Target, a bacterial BrnT family toxin: MDRLTGITGFQWDEGNLSKNPGKHGVANSESEDIFFNEPLIVADDMKHSGIERRWFALGKTNAERRLFVVFTIRKDKIRIISSRDMNRKEQNSYEKAEKNSSGIQD

Starting nanobody, numbered sequentially along its chain: EVQLVESGGGLVQAGGSLRLSCVASGISYIIENMAWYRQPPGNERDWVATIGLFDIDYADSVKGRFTVSRDNAKNTLYLQMNSLEPEDTATYYCWDKVNGIWGQGTLVTVSS

All structures and binding effects here are inferred by computation rather than observed.

Q: The binder's K97, in CDR3, hydrogen-bonds through its backbone to target R53. Does K97→E make a better or a worse binder than the reference (the best design so far)?

A: A worse one, by prediction. The mutant finds no reliable binding position. Reversing the charge may put an acid uncomfortably near target D44. The starting design remains the reference.

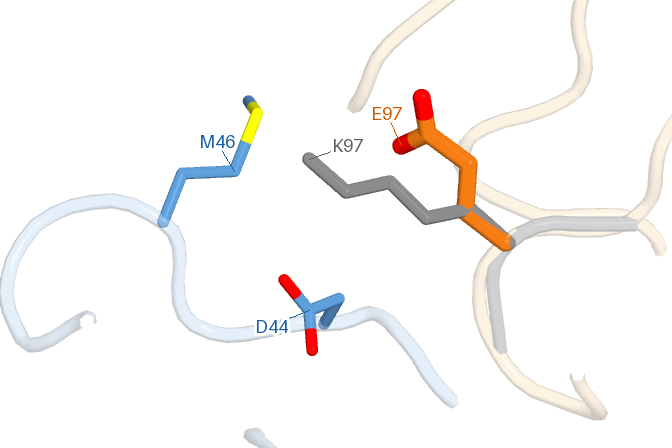
K97→E overlaid on the reference pose near target D44 and M46, with the old side chain gray, the new one orange and the target blue. The close-ups each come from a single predicted structure, whose polar contacts are dashed; the description keeps to bonds found in a majority of the models.

Q: N33, in CDR1, rests against target A43 and D44 and hydrogen-bonds to the D44 backbone. Could N33→Y cost the binder some grip?

A: Yes, the predicted grip loosens, and the model cannot place the mutant with confidence. A bulky ring probably cannot copy a small amide's close approach to the target backbone. N33 stays.

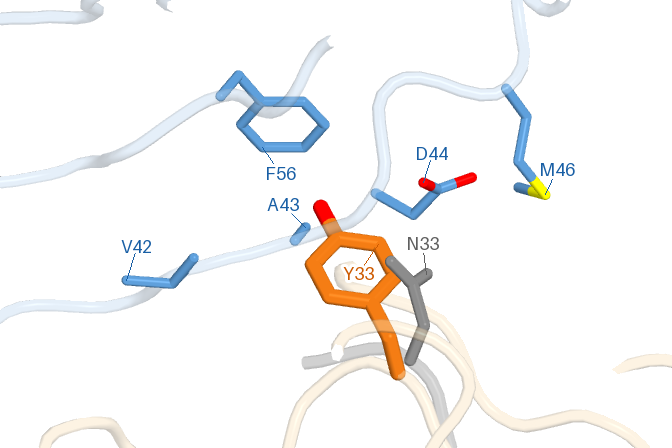
N33→Y overlaid on the reference pose, with target V42, A43, D44, M46 and F56.

Q: Y29, in CDR1, lies against target D2, L4, L40 and V42 and hydrogen-bonds to D2 and the R3 backbone. F54, in CDR2, leans on target K89 and E90. Is binding lost with Y29→N/F54→W?

A: Yes, predicted binding declines, with no dependable pose. Asparagine may be too short to do tyrosine's work, or tryptophan too large for its place; the pair cannot tell us which. Neither is kept.

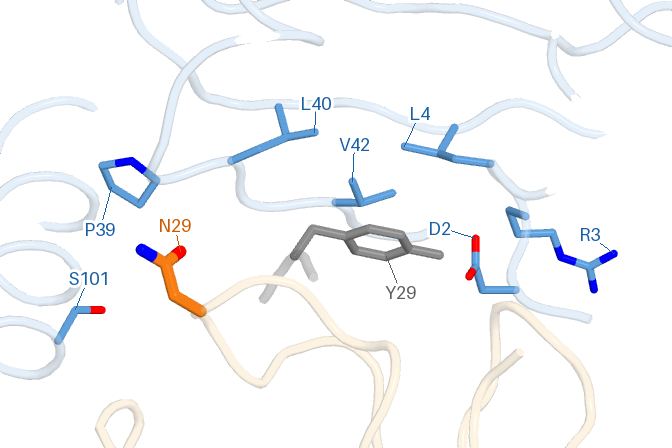
Y29→N overlaid on the reference pose, with target D2, R3, L4, L40 and V42 among the residues drawn.

Q: Y29→F keeps the ring that meets target L4, L40 and V42 but removes the hydroxyl. Does this mutant bind less well than the reference?

A: Yes, less well in the model, and its placement is uncertain. The likely loss is the hydroxyl's hydrogen bonding to target D2 and R3. Y29 stays.

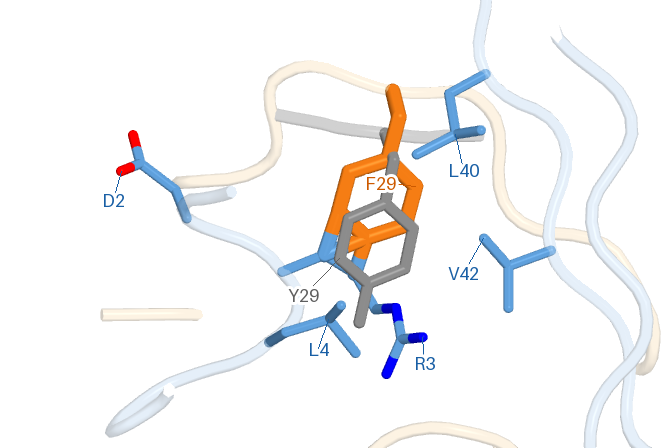
Y29→F beside target D2, R3, L4, L40 and V42.

Q: N99, in CDR3, touches target D2 and hydrogen-bonds to the R3 backbone. What would you expect from N99→Q?

A: Expect weaker binding. No convincing pose emerges. Glutamine offers the same amide one carbon farther out, which may overshoot the backbone partner. N99 stays.

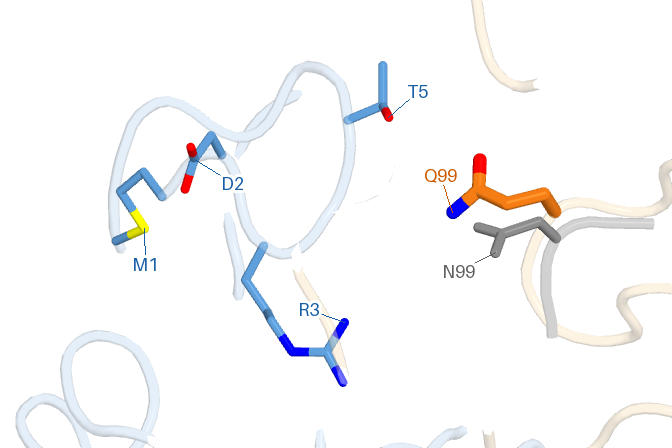
N99→Q beside target M1, D2, R3 and T5.

Q: Back to Y29, which spans target D2, R3, L4, L40 and V42. What does Y29→T do to binding?

A: It impairs predicted binding and leaves the pose unresolved. Threonine has a hydroxyl, but presumably lacks both the reach to deliver it and the surface to cover the nonpolar residues. The reference is unchanged.

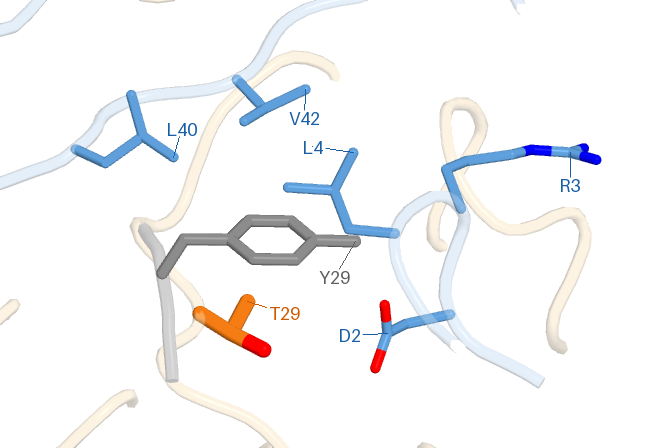
Y29→T overlaid on the reference pose, with target D2, R3, L4, L40 and V42.

Q: E32, in CDR1, contacts target I41 and A43, while its backbone pairs with that of V42. Does E32→R make a better or a worse binder?

A: The prediction is a worse one, without a trustworthy pose. A longer side chain may crowd a spot where the two backbones must come close. The replacement is dropped.

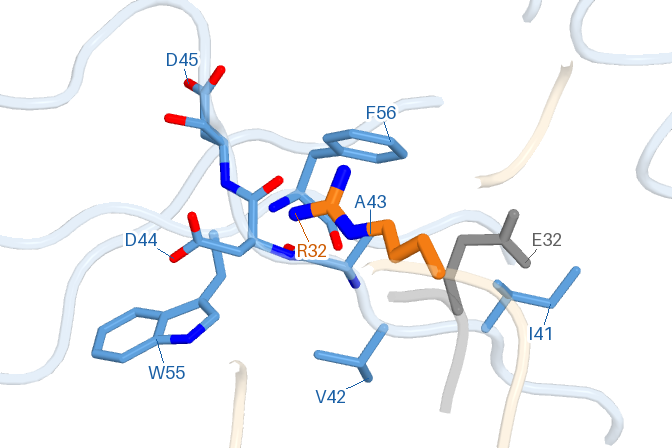
E32→R overlaid on the reference pose, with target I41 through D45, W55 and F56.

Q: Next to Y29 and its contacts with target D2, R3, L4, L40 and V42, the binder's I30 touches target I41 and pairs with the backbones of L40 and V42. Could Y29→W/I30→V cost some grip?

A: Yes, the computed grip loosens, and the mutant has no well-defined position. Tryptophan changes the ring's shape and lacks the hydroxyl, while valine offers I41 less surface. Either could be responsible, and neither is kept.

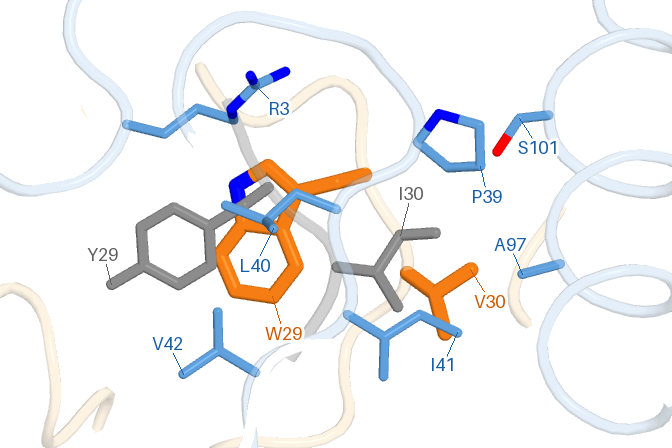
Y29→W/I30→V, with target R3, P39, L40, I41 and V42 among the residues drawn.

Q: I31, in CDR1, only grazes target V42. Is binding lost with I31→E?

A: Yes, it is predicted to decline, and the pose is unreliable. So slight a contact hardly explains this, though a charge beside the nonpolar target strand may be costly. The starting design is still the reference.

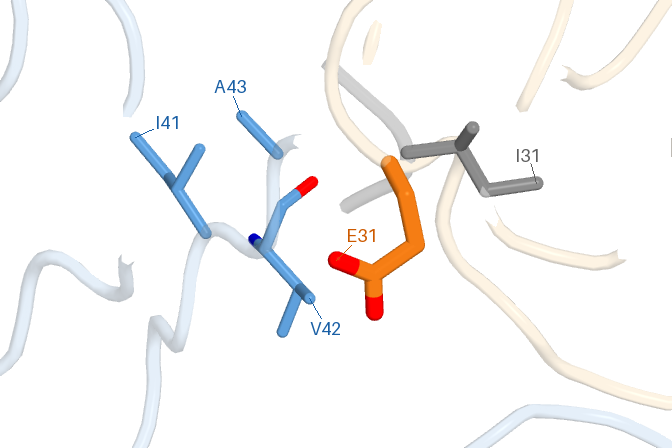
I31→E overlaid on the reference pose, with target I41, V42 and A43.

Q: I31 brushes target V42, and G100, in CDR3, brushes target R3. Does the I31→T/G100→D mutant bind less well than the reference?

A: No, it is predicted to bind better. T31 still just skims V42, but D100 forms salt bridges with target R3 and R53. Meanwhile the binder's N33 loses its packing against A43 and D44, and its K97 comes near the like-charged R53. An acid between arginines is a plausible source of the gain, though this mutant does not separate the replacements. It becomes the reference.

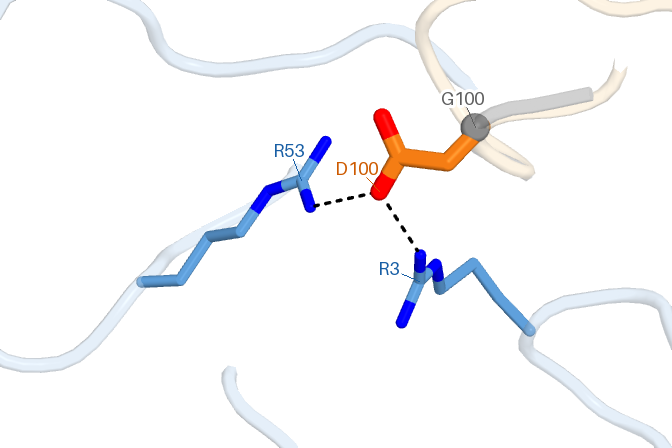
G100→D beside target R3 and R53.

Q: E32 still contacts target I41 and A43 and pairs with the V42 backbone. What would you expect from E32→G?

A: Expect stronger binding. G32 gives up the side-chain contacts but keeps the backbone pairing. The backbone of the binder's S28 now bonds to target D2, while I27 loses its contact with D2 and Y29 its hydrogen bond to it. K97 no longer sits close to target R53. Since arginine fared worse and glycine better, a long side chain here probably hinders the backbone pairing. This mutant becomes the reference.

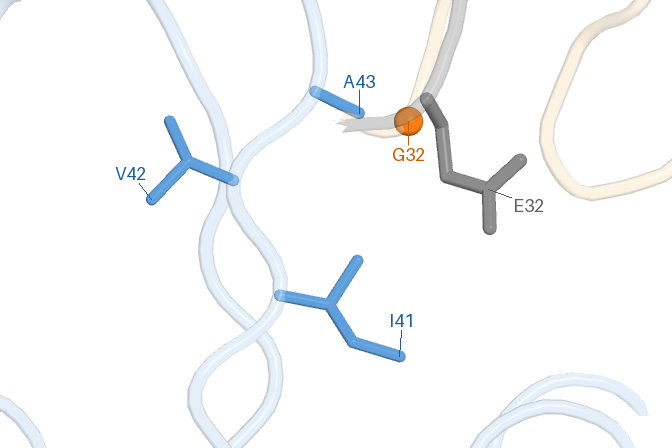
E32→G beside target I41, V42 and A43.

Q: In this reference, Y29 lies against target D2, L4, L40 and V42 and bonds to the R3 backbone. What does Y29→K do to binding?

A: It severely impairs predicted binding, and no credible pose is found. Lysine might seem a partner for D2, but a flexible, charged chain is probably a poor substitute for a ring among leucines and valine. Y29 stays.

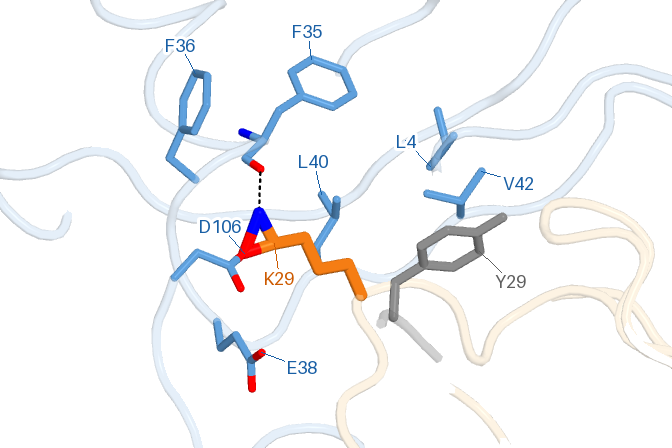
Y29→K, with target L4, F35, F36, E38, L40, V42 and D106.

Q: I30 pairs with the backbones of target L40 and V42 and touches I41; N99 touches target D2 and bonds to the R3 backbone. Does I30→L/N99→L make a better or a worse binder?

A: A worse one, as modelled. L30 preserves the old contacts, but L99 loses the hydrogen bond and only skims target M1, D2 and R3. The binder's V2 and S28 lose contacts with target M1 and D2 respectively, although K97 gains a salt bridge with target D44. The missing amide at 99 is the likelier cause, but it is not isolated here. Neither replacement is kept.

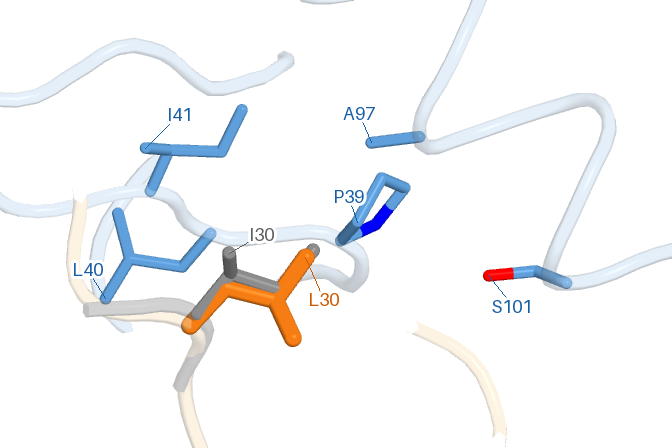
I30→L beside target P39, L40, I41, A97 and S101.

Q: T31 makes only glancing contact with target V42. Could T31→I, restoring the original residue, cost some grip?

A: No, the predicted grip tightens. I31 also only grazes V42, so the contact itself explains little. Elsewhere, I27 regains its contact with target D2, Y29 its hydrogen bond to D2, and the backbone of V98 bonds to target W55, while the V2 and S28 contacts with target M1 and D2 disappear. Isoleucine may help shape the loop. The result also hints that G100→D drove the earlier paired gain, though position 32 has changed since. This mutant becomes the reference.

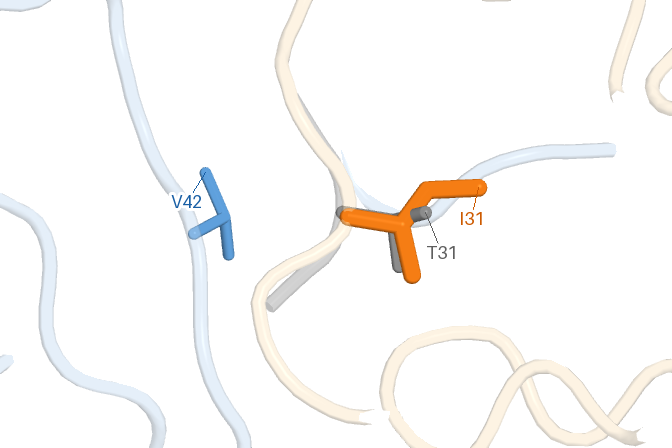
T31→I beside target V42.

Q: Y29 once more bonds to both target D2 and the R3 backbone, besides resting on D2, L4, L40 and V42. Is binding lost with Y29→F in this reference?

A: Yes, predicted binding falls sharply. F29 still lies against L4, L40 and V42, but its links to D2 and R3 are gone. The binder's V2 and I27 also leave target D2, and V98 loses its bond to target R3. The hydroxyl appears to secure the target's N-terminal segment for its neighbours too. Y29 stays.

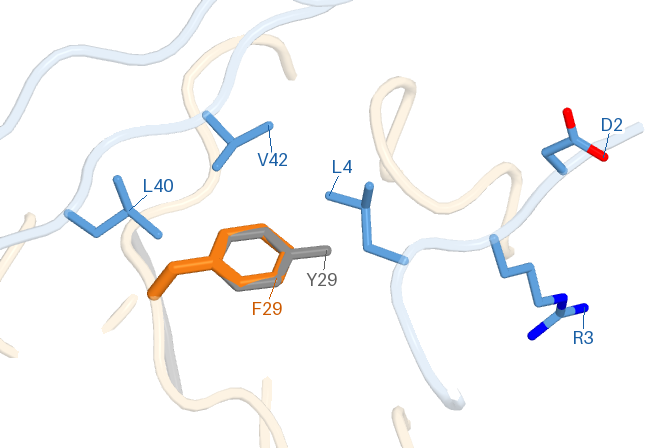
Y29→F beside target D2, R3, L4, L40 and V42.

Q: Y29 links target D2 and R3 to L4, L40 and V42, while I30 follows the target backbone at L40 and V42 and touches I41. Does the Y29→T/I30→V mutant bind less well than the reference?

A: Yes, far less well by prediction. V30 retains the old contacts, but T29 reaches only V42, and V98 loses its bond to target W55. Position 29 is the probable culprit, since threonine there also fared worse alone in the starting design. Neither replacement is kept.

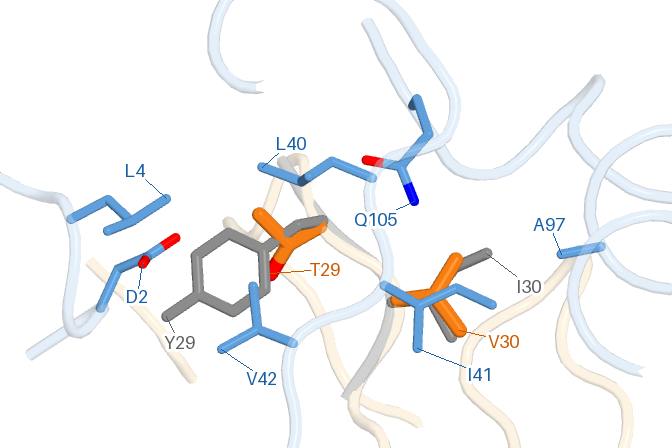
Y29→T/I30→V, with target D2, L4, L40, I41 and V42 among the residues drawn.

The best design overall carries E32→G/G100→D, with I31 restored. It is predicted to bind far better than the start, and its modelled interface is moderately confident.

Final nanobody: EVQLVESGGGLVQAGGSLRLSCVASGISYIIGNMAWYRQPPGNERDWVATIGLFDIDYADSVKGRFTVSRDNAKNTLYLQMNSLEPEDTATYYCWDKVNDIWGQGTLVTVSS

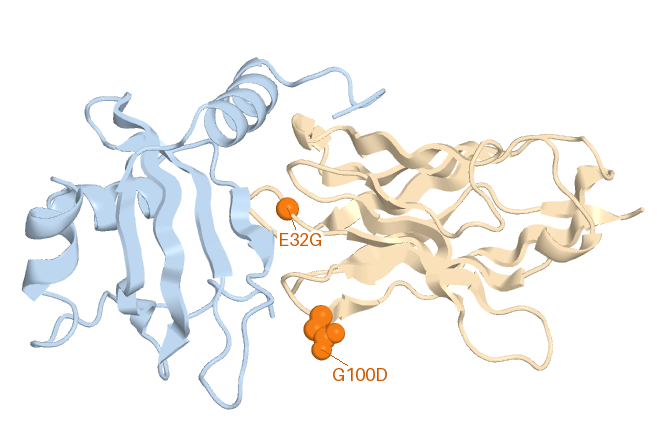
The final complex, with the target pale blue, the binder pale orange and the side chains that differ from the start as orange spheres.

What does this target want from a binder? The predictions favor backbone pairing with target L40 and V42 through binder positions 30 and 32, with glycine at 32 rather than a long, charged side chain. Above all, they favor tyrosine at 29, its ring against target L4, L40 and V42 and its hydroxyl toward D2 and R3. They also favor short amides at 33 and 99, bonding to the target backbone at D44 and R3, and isoleucine at 31.

Aspartate at 100, near target R3 and R53, looks helpful, although it is never tested alone and its salt bridges are not among the final model's contacts. The binder's L53, against target I41, F56 and L58, and V98, against V42 and A43, add nonpolar contact but are never varied, and F54, against K89 and E90, is changed only in a pair. The predictions argue against acids at 31 or 97, larger side chains at 33 or 99, and every substitute tried for Y29.